# Fitting a minibinder to a DUF402 protein

The surface we want to cover is made of strands and neighboring loops, with exposed aromatic and aliphatic side chains and charged residues among them. It belongs to a DUF402 domain-containing protein from a Chloroflexota bacterium.

Here is the target: MDRLLDYDFHPPDDLRVFMYGQQSVLRSDGTALVVEADYGGTVLRHYAFADRWFKINVTTDRAGNFVEEQADPNPIPFCFNCDIATPMVADRNAVFAVDLWVDVLVRADGLTYYVGDEDEFADAMANGWLSEREADAARAGLTELIDIIERKQLIAFLSEVQPFRSTHAPPANAMKRVPASRFPLVHPYSRPSW

And here is our 90-residue starting binder: DDDDEEEDEAEAEREAEEALEEVMEAIEAYDADDDGELRFEFRSGGVDLTLVVDLKALREAGFTREEIEELLAFMLRVGFKRRRWDERNR

The binder lays its third helix across target Y7, F96 and F183, while its second strand runs beside the target loop carrying P184, V186 and H187. Every structure and outcome here comes from computation, with nothing measured at the bench. Each step modifies the best design so far, which we call the parent. Edited residues are always the binder's.

## E13Y, E67L, K81Q

All three original residues form salt bridges: E13 with target R92, E67 with target R3 and K176, and K81 with target D91. Predicted affinity decreases sharply, and no reliable binding arrangement emerges. Removing so many charge pairs at once is a plausible cause.

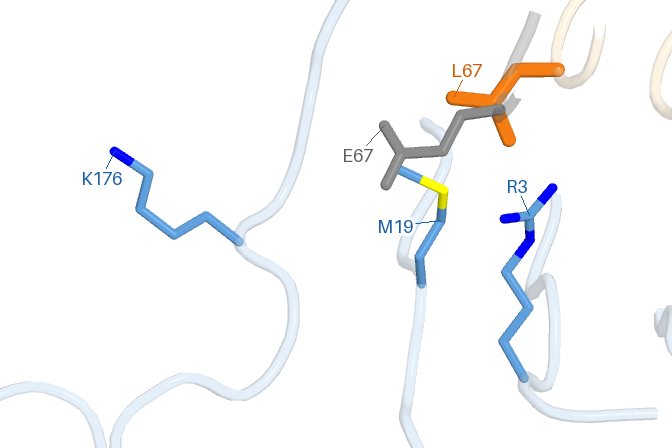
E67L beside target R3, M19 and K176, with the old side chain gray, the new one orange and target residues blue. In every panel, a dashed line is a polar contact in that particular model; the text follows the consensus of the predictions, so the two can differ.

## T50H, A57E, G62Y

T50 and G62 use their backbones to hydrogen-bond with target H187 and K176, respectively, and A57 rests against target R182. This variant is a far poorer predicted binder. Its placement is uncertain, so contacts cannot tell us why.

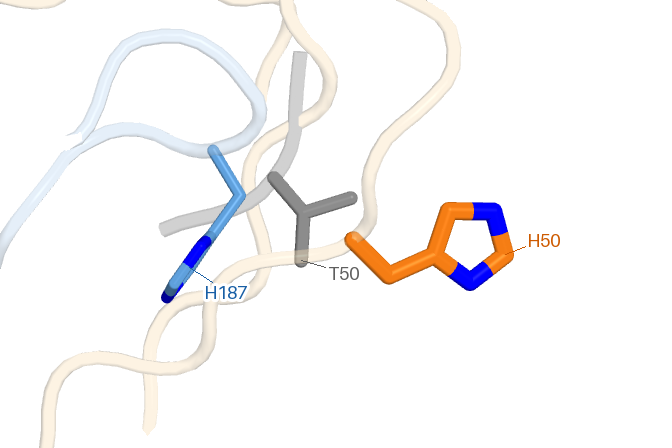
T50H, overlaid on the parent's pose, beside target H187.

## G62Q, L71V, R83V

G62 bonds to target K176, L71 nestles among target Y7, F183 and P184, and R83 meets target Y189. The edits are expected to hurt badly. The binder shifts, Q62 and V83 make no lasting contact, and V71 only grazes its neighbors. Valine may be too short here.

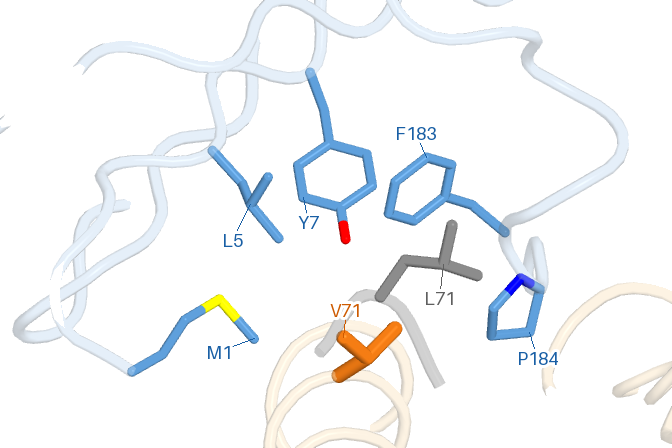
L71V among target M1, L5, Y7, F183 and P184.

## L58I, L71Q, M75F

L58, L71 and M75 together cover target Y7, F183 and P184. Replacing them is predicted to be roughly neutral, and we keep the parent. The binder docks differently, with I58 and Q71 on target L185 and F75 on target L15, so we learn little about the original fit.

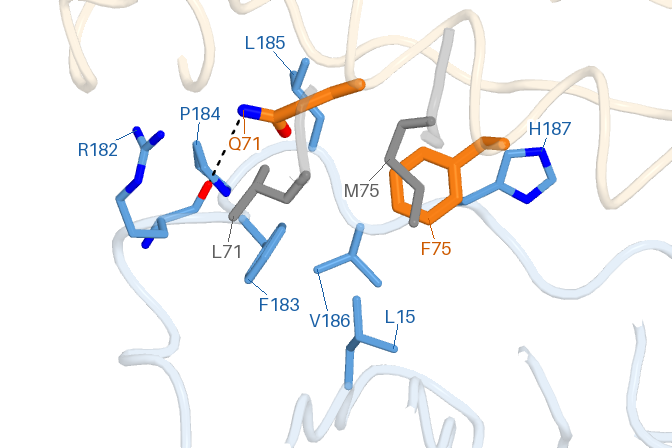
M75F and L71Q with target L15 and residues R182 through H187.

## E67S, M75H, R83N

E67 pairs with target R3 and K176, M75 lies on target Y7 and F183, and R83 touches target Y189. The combination is computed to be strongly unfavorable. No dependable pose remains to inspect, but lost salt bridges and a polar histidine on a hydrophobic patch could both contribute.

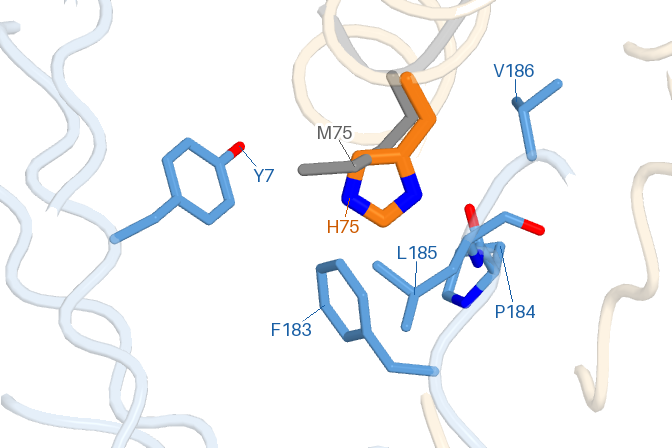
M75H, overlaid on the parent's pose, near target Y7, F183 and L185.

## A61Y, F63W, R82Y

A61 skims the target strand from K176 to V178, F63 contacts that strand plus target V17 and M19, and R82 meets target Y189. Predicted affinity decreases steeply. The new rings do find partners: Y61 and W63 reach target R177, and Y82 reaches target P188. But the binder slides, losing leucine contacts with target P184 and V186, which may outweigh those gains.

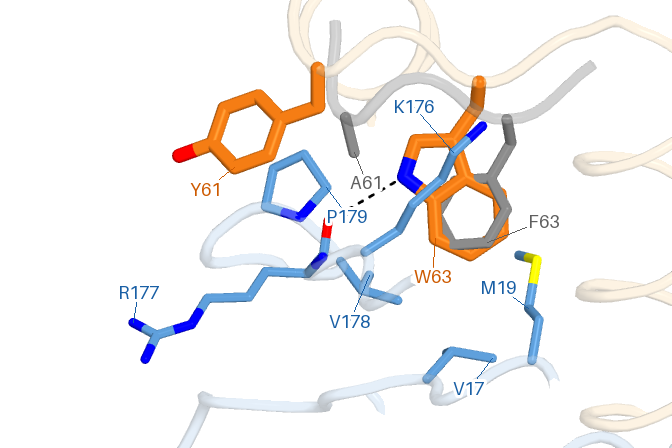
F63W and A61Y near target V17, M19 and K176 through P179.

## E70D, L72F, R77V

E70 and R77 form salt bridges with target R3 and D91, respectively, while L72 sits against target P184. These edits are predicted to be very harmful. F72 still meets the proline and V77 still touches the aspartate, but both salt bridges disappear, a likely source of the loss.

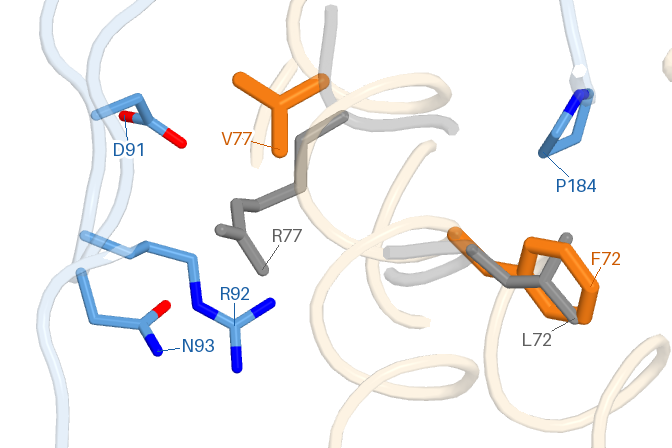
R77V and L72F with target D91, R92, N93 and P184.

## L51E, V52L, D54K

On the binder's second strand, L51 contacts target P184, V52 brushes it, and D54 pairs with target R182. We get a poorer predicted binder. L52 settles against target R182 through P184, and E51's backbone bonds to target S181. However, the salt bridge and the backbone bond to target H187 are gone, suggesting that the strand is less well seated.

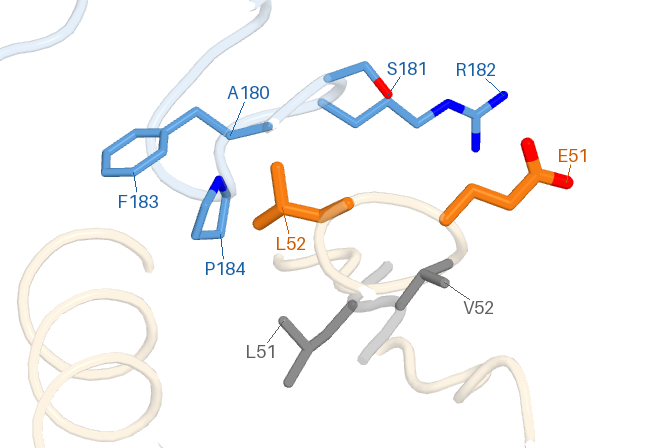
V52L and L51E near target A180 through P184, with the parent overlaid on the new pose.

## D54G, A57E, F63E

D54 and A57 both engage target R182, and F63 covers target V17, M19, K176 and V178. The set is computed to be unfavorable. In a shifted pose, E57 touches target S181 and E63 takes over the salt bridge to target R182. That probably fails to repay the lost hydrophobic packing, including that of binder L58.

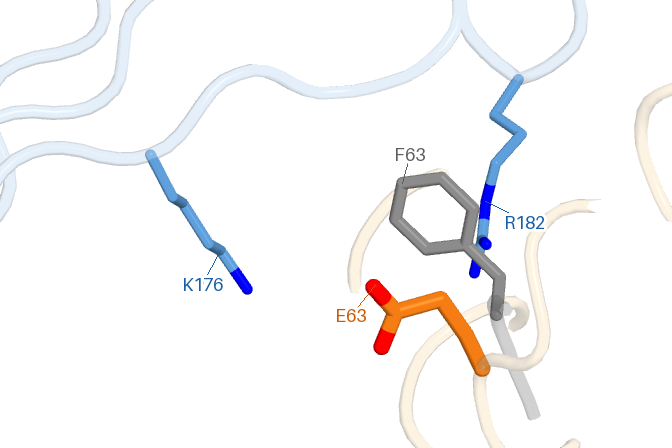
F63E with target K176 and R182, with the parent overlaid on the new pose.

## E13Q, V47A, F63R

E13 pairs with target R92, V47 grazes target Y189, and F63 occupies the patch around target V17. Predicted affinity decreases greatly. The binder adopts another pose, where Q13 and A47 have no steady partners and R63 scarcely reaches target F183. Neither charge tried at position 63 seems to suit the phenylalanine's patch, though neither is tested alone.

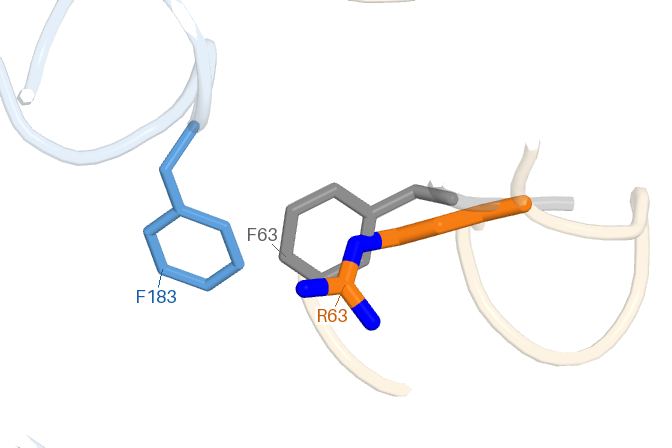
F63R near target F183, with the parent overlaid on the new pose.

## D54Q, E67Y, M75W

D54 and E67 supply the acids for target R182, R3 and K176, and M75 contacts target Y7 and F183. This trio is expected to hurt severely, and it yields no trustworthy pose. Lost charge pairing may be responsible, or tryptophan may be too bulky.

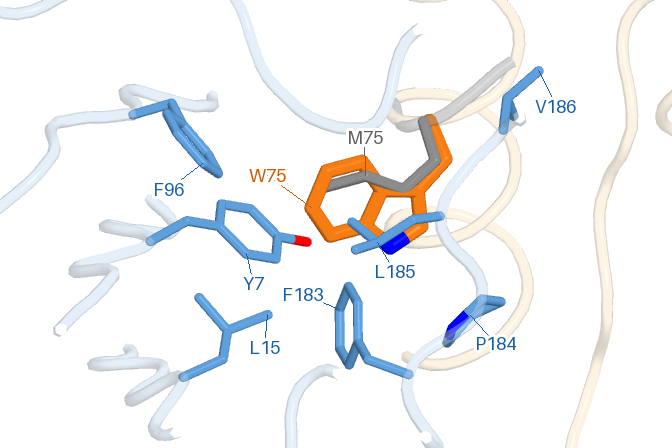
M75W, overlaid on the parent's pose, among target Y7, F96, F183 and L185.

## L71Y, M75F, R77Y

L71 and M75 share target Y7 and F183, while R77 pairs with target D91. The result is a much poorer predicted binder. F75 adds target F96 and L185, but Y71 loses target F183 and Y77 moves to target V89. Both salt bridges to target D91 and the backbone bond to target H187 vanish, perhaps overwhelming any gain in packing.

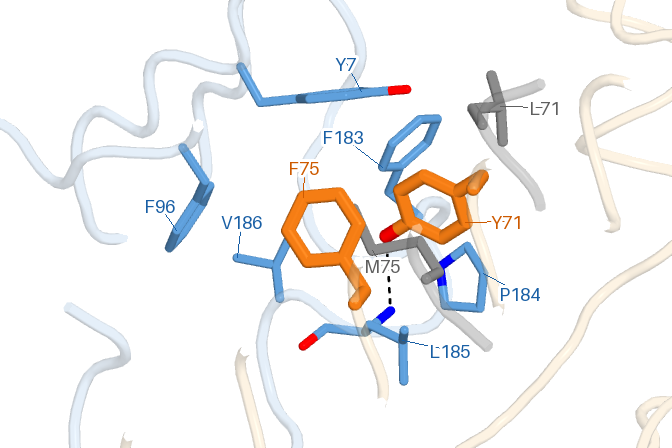
M75F and L71Y among target Y7, F96, F183 and P184.

## A57N, E67Q, G79L

A57 touches target R182, E67 bridges target R3 and K176, and G79 lies just within reach of target V186 and Y189. The edits are computed to be highly unfavorable. None of the new residues holds a contact, and the binder's second strand loses several. Leucine may crowd the target loop, and glutamine cannot replace the charge.

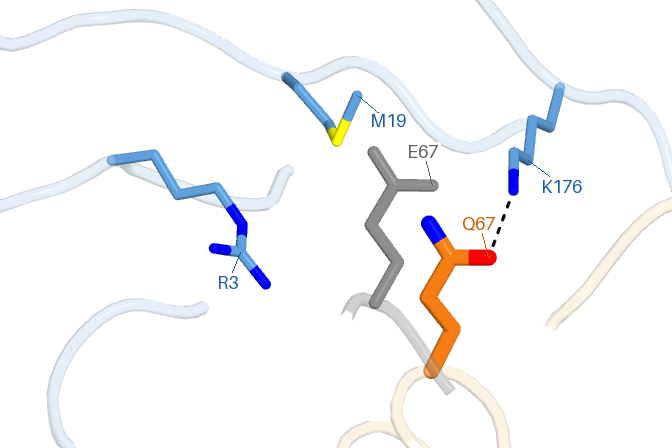
E67Q beside target R3, M19 and K176.

## A57K, R65D, M75F

A57 rests on target R182, R65 has no steady partner, and M75 lies against target Y7 and F183. Predicted affinity increases, and this variant becomes the parent.

F75 keeps methionine's partners and adds target F96 and L185, whereas K57 only brushes the target and D65 makes no lasting contact. A ring filling out the aromatic cluster is the likeliest explanation, even though the binder shifts and loses its bond to target H187. Still, M75F is never tested alone, and its earlier combinations bring no gain.

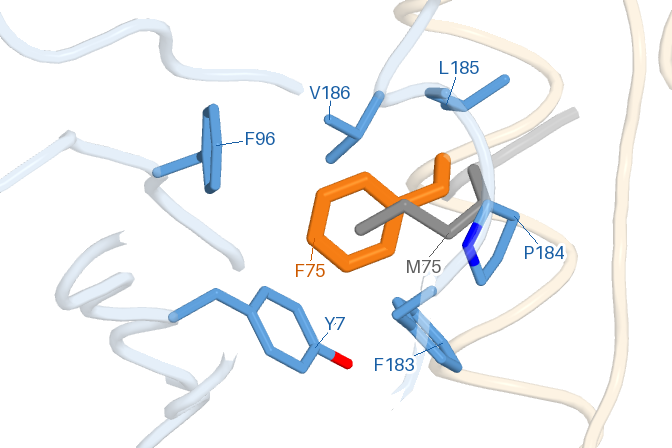
M75F among target Y7, F96, F183 and L185.

## E25A, G36P, K57A

E25 and G36 have no steady target contacts, and K57, which returns to alanine, skims target V178 through A180. These edits are predicted to be helpful, and we carry them forward.

A57 regains target R182, binder L49 returns to target V186, and binder V47 meets target P188. Removing a positive charge near an arginine may let the binder settle. A25 and P36 remain off the interface, so contacts cannot explain any part they play.

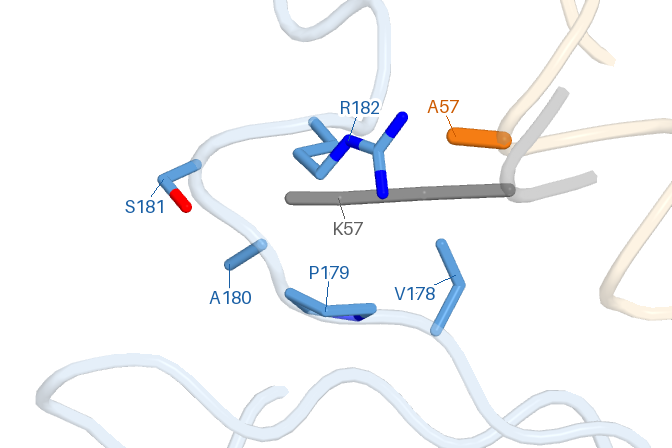
K57A beside target V178 through R182.

## A57L, L58H, R77K

In this parent, A57 meets target R182, L58 covers target F183 and P184, and R77 pairs with target D91. Predicted affinity decreases markedly. L57 keeps its partner, but H58 loses target F183, and K77 moves to target V89. Keeping the positive charge does not preserve the salt bridge here, perhaps because arginine's reach and shape matter.

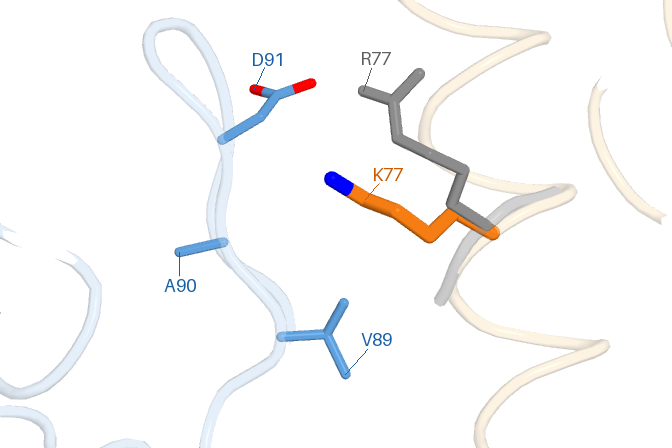
R77K near target V89, A90 and D91, with the parent overlaid on the new pose.

## E13N, L72F, R83N

E13 pairs with target R92 while lying near the like-charged target D91. L72 contacts target P184, and R83 contacts target Y189. The changes are expected to hurt. Both asparagines make only glancing contact, F72 has no steady partner, and the binder's second strand loses packing. Easing the repulsion apparently does not cover these losses.

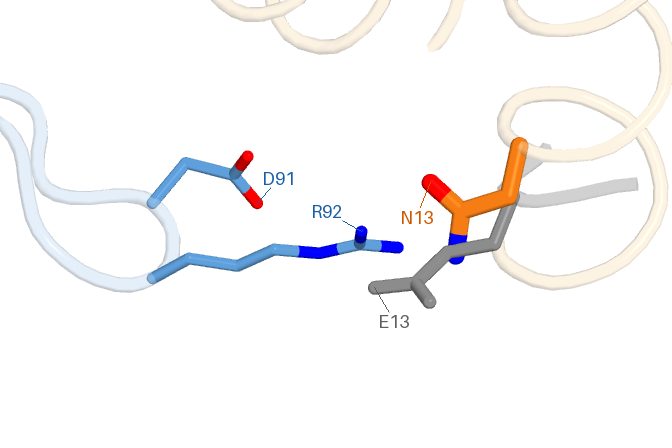
E13N beside target D91 and R92.

## A61D, F74Y, R77Q

A61 touches target V178, F74 sits among target Y7, D91, A94, V95 and F96, and R77 pairs with target D91. This is a far poorer predicted binder. D61 and Q77 disengage, and Y74 retains only target Y7 and A94. The added hydroxyl may fit poorly, compounding the lost salt bridge.

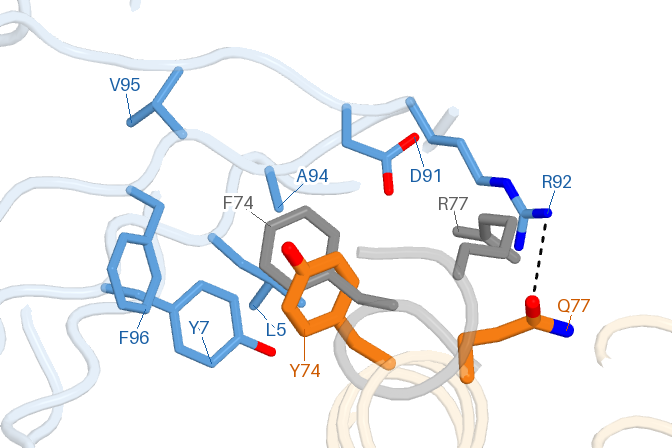
F74Y and R77Q with target Y7, D91, R92, A94 and F96.

## E25A, G36P, R65D and M75F together

Our best design carries these four edits and is a far better predicted binder than the start, with a confidently modelled interface.

Its sequence is: DDDDEEEDEAEAEREAEEALEEVMAAIEAYDADDDPELRFEFRSGGVDLTLVVDLKALREAGFTDEEIEELLAFFLRVGFKRRRWDERNR

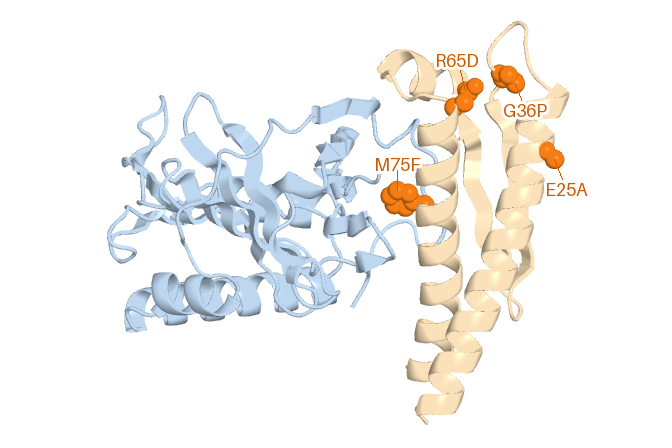
The final complex, with the target pale blue, the binder pale orange and side chains that differ from the start as orange spheres.

So what does this target want? Because edits always come in groups, preferences at single positions are inferences. The predictions favor a hydrophobic center, with binder L71, F74 and F75 covering target Y7, F96 and F183. Beside it, binder leucines 49, 51, 58, 72 and 76 line the target loop, T50 pairs its backbone with target H187, and F63 covers target V17.

Around that center, they favor complementary charges: acids at binder positions 13, 54 and 67 for target R92, R182, R3 and K176, and binder R77 and K81 for target D91. A small alanine at binder position 57 fits against target R182.

They disfavor combinations that strip away salt bridges, put charges on hydrophobic contacts, or add bulk at several sites at once. The favored binder fills the aromatic center while keeping its surrounding contacts in place.